# Shaping a nanobody against the helices of FliS

The starting design is a 114-residue nanobody modeled against the bacterial flagellar protein FliS.

Target: MNIAFARNEYTNTKTNSLSSKAENFEAISFALDQLLNSMQGLRETSDIEQKDSCFEKSLTSIYFLQKCLDFEAGGELAKNLFRVYEFSRQAVLDFVLREKGSENMDKSIEYVTLIKEGWTEIESSL

Starting nanobody: QVQLQESGGGLVQAGGSLRLSCAASGSISDDDVAGWYRQAPGKQREFVAISYRGLTKDAGSVKGRFTISRDNAKNTVYLQMNSLEPEDTAVYYCNVKDGINMYWGQGTQVTVSA

Predicted starting complex, target first:
């Protein structure tokens, strides 16, 4: 896959709806970073408008990451990633809607960090 | 495939009320994340209210004046808007997240005059 083609797929993913058909390493890396930054923002900021923005970005990023999973190619890894993202979704919703579960938020940030680190290693070995 | 259609927008004087409706073409359940968003001219789209598993949250910007509700039997999501201010003028969008699917409506204009 040449670089120009990969760059175009990433751009289409960012300008189109969050479709499950997008499989682009750069788009997934961006979504992982956005999820991490927004979950950390939920934990750290006292500004209500910024908290609301972080909440929206967390849910959108999780949705996109789950949509991008390829269960046919990824097998058990894809199933495990789906479960981690679902745990993150529950942690975010509980933290915001129930005003509790900061321990699960911290665990979610830890798991997503490990996924991002592993994703970077896979990307560099291609 | 779910389609969302908003209605109930329009022109209203400050201090008034409106009720927005969002009709879904398919089933929605408590496990779906339903929400309302708005975009004023020259501003970014912002979160207004969200409903999930019987819990709701409204954005700080609406100062408790707006209430999301849903009737799953009618596949409809509502936004009750009270004590409207000119700053609430925006296009209001309905959103439903159904597991890994996300659906947006086309939006309904709300205009609040002084």
């Amino acid at each position: 896959m040449n670089i120009a083609f990969a760059r175009n797929e990433y751009t289409n993913t960012k300008t189109n709806s969050l479709s499950s058909k997008a499989e682009n390493f750069e788009a997934i890396s961006f979504a992982l970073d956005q999820l991490l930054n927004s979950m950390q923002g939920l934990r750290e900021t006292s500004d209500i408008e910024q908290k609301d923005s972080c909440f929206e970005k967390s849910l959108t990023s999780i949705y996109f990451l789950q949509k991008c999973l390829d269960f046919e190619a990824g097998g058990e890894l894809a199933k495990n990633l789906f479960r981690v993202y679902e745990f993150s979704r529950q942690a975010v919703l509980d933290f915001v809607l129930r005003e509790k579960g900061s321990e699960n938020m911290d665990k979610s940030i830890e798991y997503v960090t490990l996924i991002k680190e592993g994703w970077t290693e896979i990307e560099s070995s291609l | 495939q779910v389609q969302l259609q908003e209605s109930g927008g329009g022109l209203v004087q400050a201090g008034g009320s409106l009720r927005l409706s969002c009709a879904a073409s398919g089933s929605i359940s408590d496990d779906d994340v339903a929400g309302w968003y708005r975009q004023a001219p020259g501003k970014q789209r912002e979160f207004v209210a969200i409903s999930y598993r019987g819990l709701t949250k409204d954005a700080g910007s609406v100062k408790g004046r707006f209430t999301i509700s849903r009737d799953n039997a009618k596949n409809t999501v509502y936004l009750q808007m009270n004590s409207l201010e000119p700053e609430d003028t925006a296009v209001y969008y309905c959103n439903v997240k159904d597991g890994i699917n996300m659906y947006w409506g086309q939006g309904t204009q709300v205009t609040v005059s002084a």

Residues are numbered sequentially along each chain, without an antibody numbering scheme. All structures and binding effects here come from computation rather than experiment.

The nanobody sits on a largely helical surface. From CDR2, its Y52 and L55 lie against the target's L97, while K57 forms a salt bridge with the target's D52. Framework F47 and CDR2's I50 cover the target's F55. From CDR3, I100 meets the target's Q66 and F82, and M102 meets its Y63.

Every change below is in the nanobody, and each variant is compared with its parent, the best design up to that point.

## The CDR2 face and the CDR3 loop

Judged against the starting design, Y52L/K97F confers greatly diminished predicted binding. The nanobody's Y52 hydrogen bonds to the target's Q90 and rests on L93 and L97, while its K97 only grazes the target's R89. The variant has no reliable pose. Losing the tyrosine ring may matter, but the two changes cannot be separated.

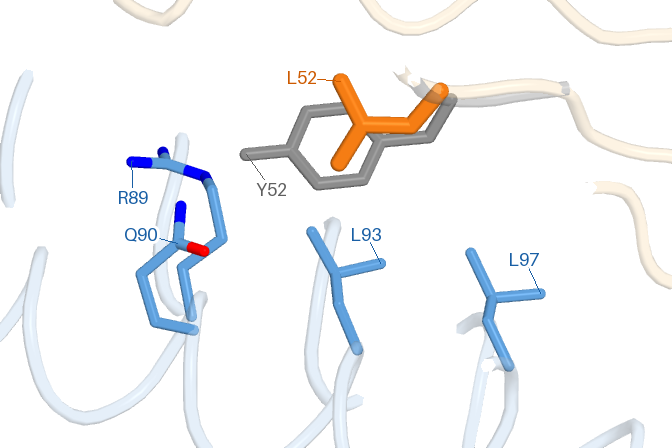
Y52L near the target's R89, Q90, L93 and L97, with the old side chain gray, the new one orange and target residues blue, as in every close-up. Throughout, dashed lines are the polar contacts of just the one model drawn; the text follows the consensus of the predictions, so the two can differ.

The Y52K/G99D variant is predicted to associate less readily than the parent. It puts a charged chain where the ring meets the target's leucines, and an acid at a CDR3 position with no lasting contact. Either could be costly, and the placement is too uncertain to say which.

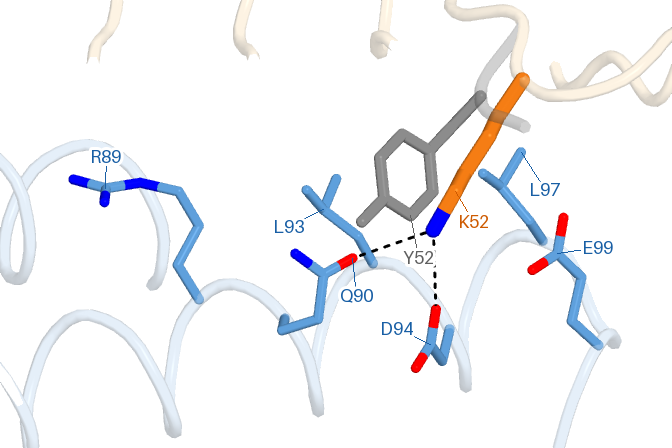
Y52K among the target's Q90, L93, D94 and L97.

When K57T is modeled, the complex is destabilized. The nanobody's lysine pairs with the target's D52 and leans on V96. Threonine is short and neutral, so it probably cannot replace those contacts, though no dependable pose emerges to confirm this.

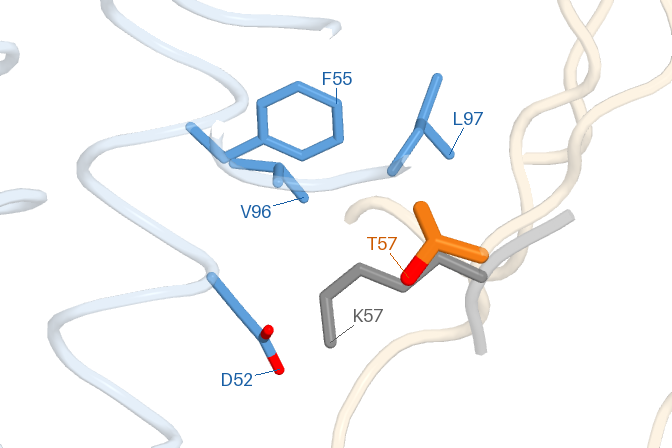
K57T beside the target's D52, F55, V96 and L97.

When N101K is introduced, predicted binding holds roughly steady. Neither side chain keeps a consistent contact with FliS from this CDR3 position, and the parent stays.

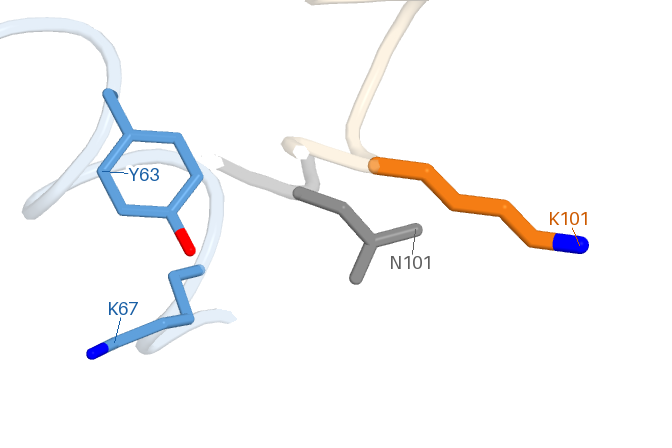
N101K near the target's Y63 and K67.

With L55M, the nanobody is expected to be about as tight a binder as the parent. Methionine lies against the target's L97 and R98 just as leucine does, an apparently even hydrophobic trade that is not kept.

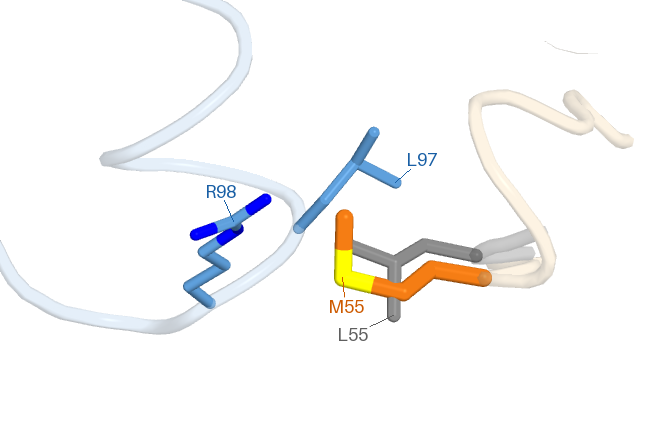
L55M against the target's L97 and R98.

With Y52W, predicted binding goes up. Tryptophan gives up the hydrogen bond to the target's Q90, but keeps L93 and L97 and extends to D94. A broader aromatic surface seems to be worth more here than the tyrosine hydroxyl. This variant becomes the parent.

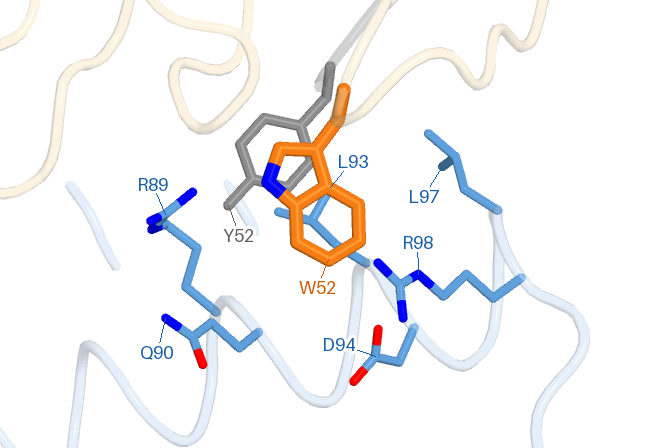
Y52W among the target's Q90, L93, D94 and L97.

## Charged side chains in CDR2 and CDR3

Judged against the W52 parent, K97R/I100R confers improved predicted binding. The nanobody's K97 has no persistent partner, whereas R97 forms a salt bridge with the target's E56. R100 keeps isoleucine's contact with the target's F82, adds F71, and hydrogen bonds to the backbone of Q66, K67 and L69. In the framework, Y37 gains a hydrogen bond to the target's E56 as F47 loses its backbone bond there.

Arginine's reach and hydrogen-bond donors plausibly suit both sites, although neither change can claim the gain alone. Both are carried forward.

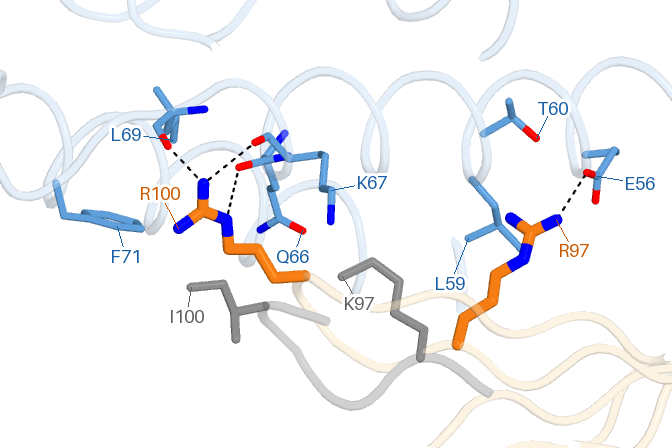
K97R/I100R with the target's E56, Q66, K67, L69 and F71.

K57M is predicted to associate far less readily than this new parent, in which K57 bridges to the target's D52 and lies along F55, V96 and L97. Methionine has similar length but no charge, and the variant cannot be placed with confidence. Length alone appears insufficient.

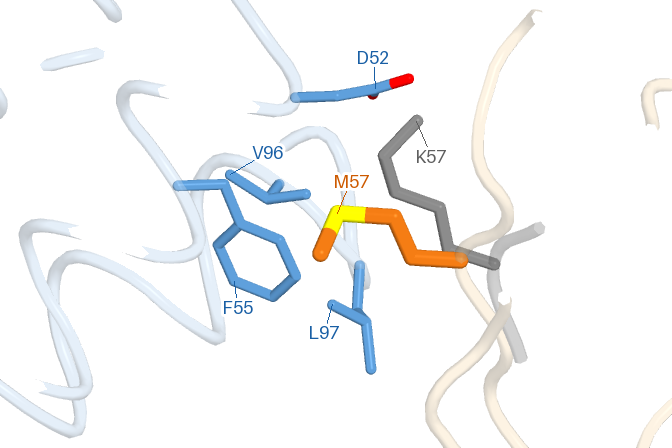
K57M laid onto the parent's pose, beside the target's D52, F55, V96 and L97.

When R100D is modeled, the complex is destabilized. Aspartate still touches the target's F82 but loses F71 and the backbone hydrogen bonds, probably because it is short and cannot donate to carbonyls. The pose also shifts, breaking the links from the nanobody's Y37 and R97 to the target's E56 while restoring F47's.

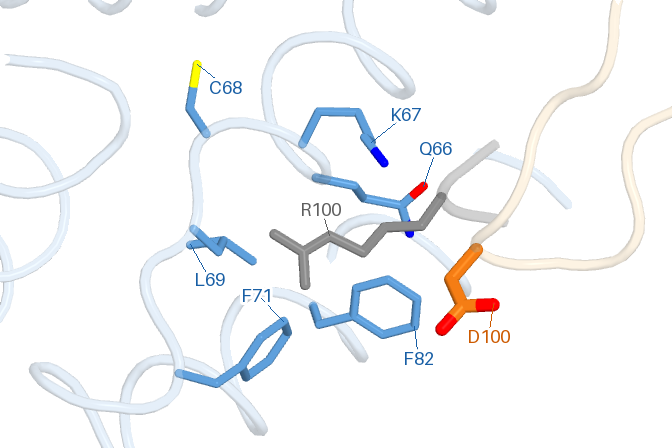
R100D near the target's Q66, K67, L69, F71 and F82.

When R53Q is introduced, predicted binding barely moves. The nanobody's R53 sits near the like-charged R98 of the target, and glutamine replaces that pairing with a hydrogen bond. However, the nanobody's W52 loses touch with the target's D94, perhaps offsetting the benefit. R53 stays.

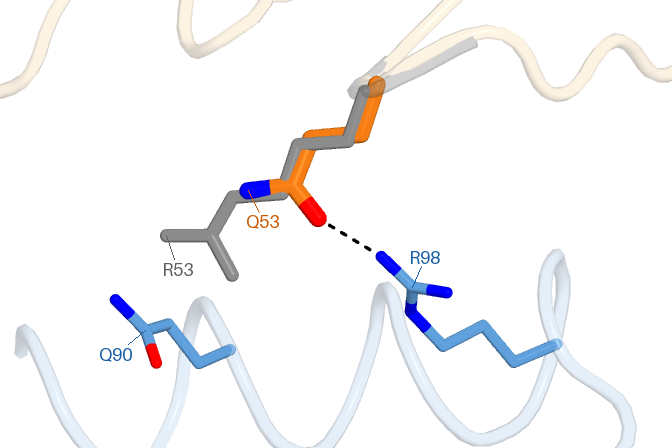
R53Q near the target's Q90 and R98.

With K57L, the nanobody is expected to be a much looser binder than the parent. Leucine might suit the target's F55, V96 and L97, but it offers D52 no partner, and the model finds no convincing arrangement.

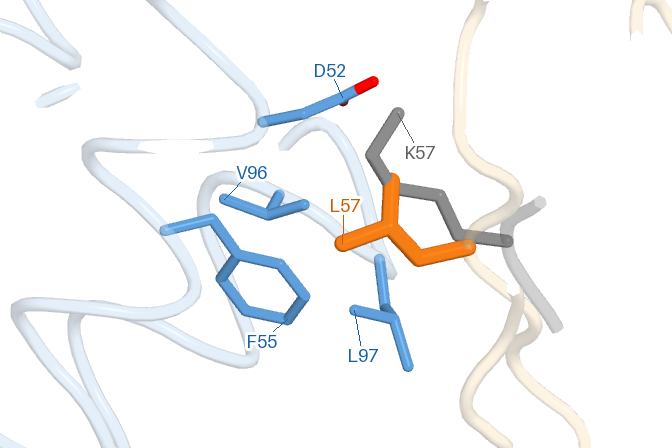
K57L laid onto the parent's pose, with the target's D52, F55, V96 and L97.

## Around the target's D52 and F55

With A59L/G99R, predicted binding goes down. The nanobody's A59 only brushes the target's D52, while leucine presses on D52 and F55. R99 settles against the target's E86, which glycine hardly reaches. The nanobody also gains hydrogen bonds from R97 to the target's T60 and from M102's backbone to Y63.

In exchange, K57 loses its salt bridge, F47 leaves the target's D52, and W52 leaves D94. Crowding around D52 is a plausible cause, though G99R may contribute.

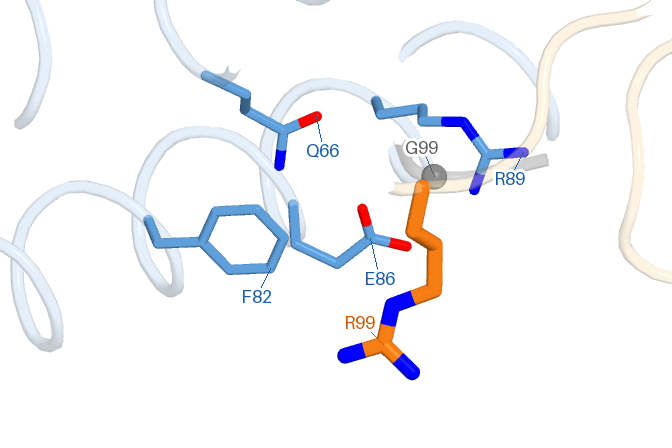
G99R near the target's Q66, F82, E86 and R89.

Judged against the parent, I50V/A59S confers essentially no change in predicted binding. Valine keeps isoleucine's contact with the target's F55 and adds L97, while serine hydrogen bonds to D52. These modest changes are tolerated together, but their extra contacts bring no clear benefit, and neither is kept.

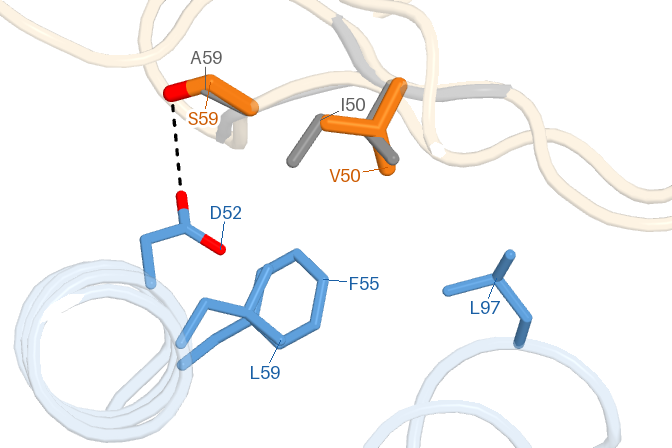
I50V/A59S beside the target's D52, F55, L59 and L97.

K57I is predicted to associate far less readily than the parent, and its pose is unresolved. Like threonine, methionine and leucine, isoleucine removes the positive charge facing the target's D52. That shared loss is the simplest explanation for all four results.

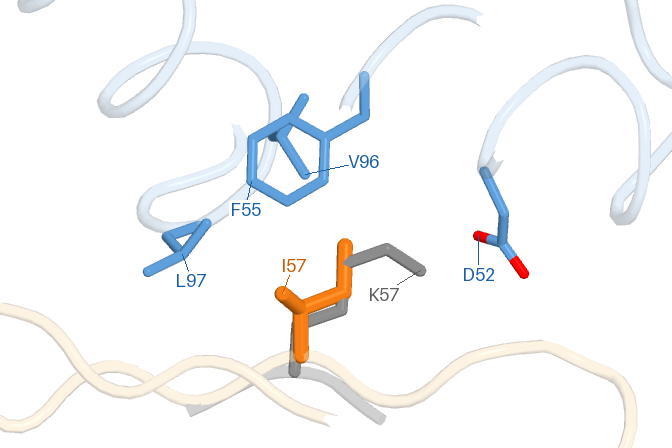
K57I laid onto the parent's pose, near the target's D52, F55, V96 and L97.

## Hydrophobic surfaces under CDR2 and CDR3

When W52I/A59H is modeled, the complex is strongly destabilized. Isoleucine replaces the ring covering the target's L93, D94 and L97, and histidine adds bulk beside the target's D52. Either might do the damage, and there is no trustworthy pose to inspect.

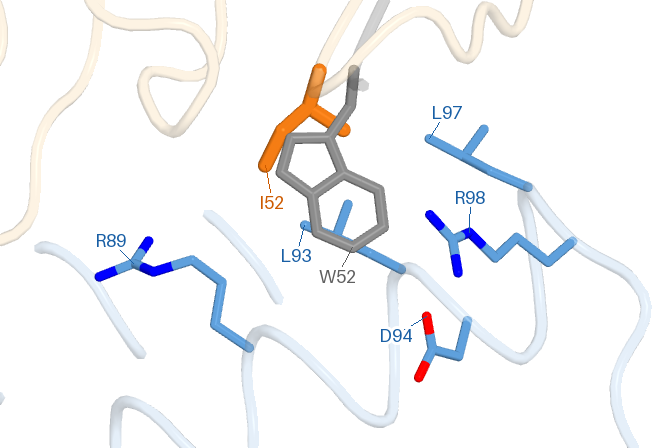
W52I among the target's R89, L93, D94, L97 and R98.

When L55A/R97W is introduced, predicted binding improves greatly. Alanine still touches the target's L97 and R98, as leucine does. W97 trades the salt bridge with the target's E56 for packing against L59, I62, Y63 and R89.

The pose shifts, and the nanobody's W52 moves from the target's L97 toward R98. The backbones of F47 and M102 gain hydrogen bonds to the target's E56 and Y63, while Y37 loses its bond to E56 and R100 its bond to the Q66 backbone. Covering a largely hydrophobic patch with tryptophan is a likely source of the gain, but the smaller alanine may help the nanobody settle. Both changes are kept.

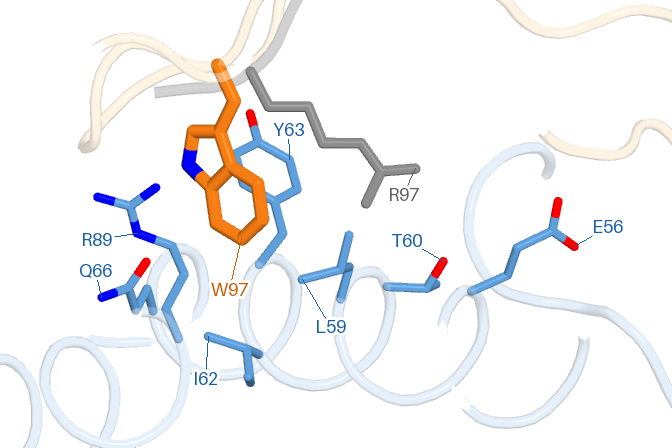
R97W among the target's E56, L59, I62, Y63 and R89.

## What FliS wants from a binder

The best design carries Y52W/L55A/R97W/I100R. It is predicted to bind far better than the start, with a confidently modeled interface.

Final nanobody: QVQLQESGGGLVQAGGSLRLSCAASGSISDDDVAGWYRQAPGKQREFVAISWRGATKDAGSVKGRFTISRDNAKNTVYLQMNSLEPEDTAVYYCNVWDGRNMYWGQGTQVTVSA

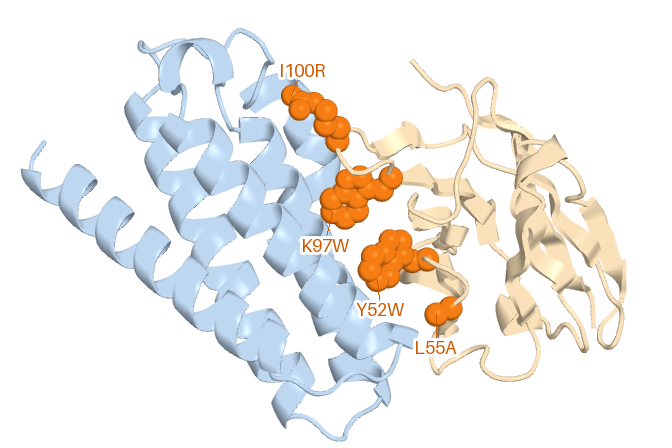
The final complex, with FliS pale blue, the nanobody pale orange and side chains that differ from the start as orange spheres.

The predictions favor large aromatics at two nanobody positions: W52 over the target's Q90, L93, D94 and R98, and W97, tested only alongside A55, against L59, I62, Y63 and R89. Between them, the nanobody's F47 and I50 cover the target's F55, and its G60 backbone bonds to D52. Position 55 accepts nonpolar side chains of different sizes.

They also favor lysine at nanobody position 57 and arginine over aspartate at 100. Both preferences come from earlier poses: in the final model, K57 rests on the target's V96 and L97 without a steady salt bridge, and R100 is not among the persistent contacts.

The computed results argue against neutral replacements for K57 and an acid at 100. Less firmly, because those changes always came in pairs, they discourage nonaromatic residues at nanobody position 52 and bulky ones at 59.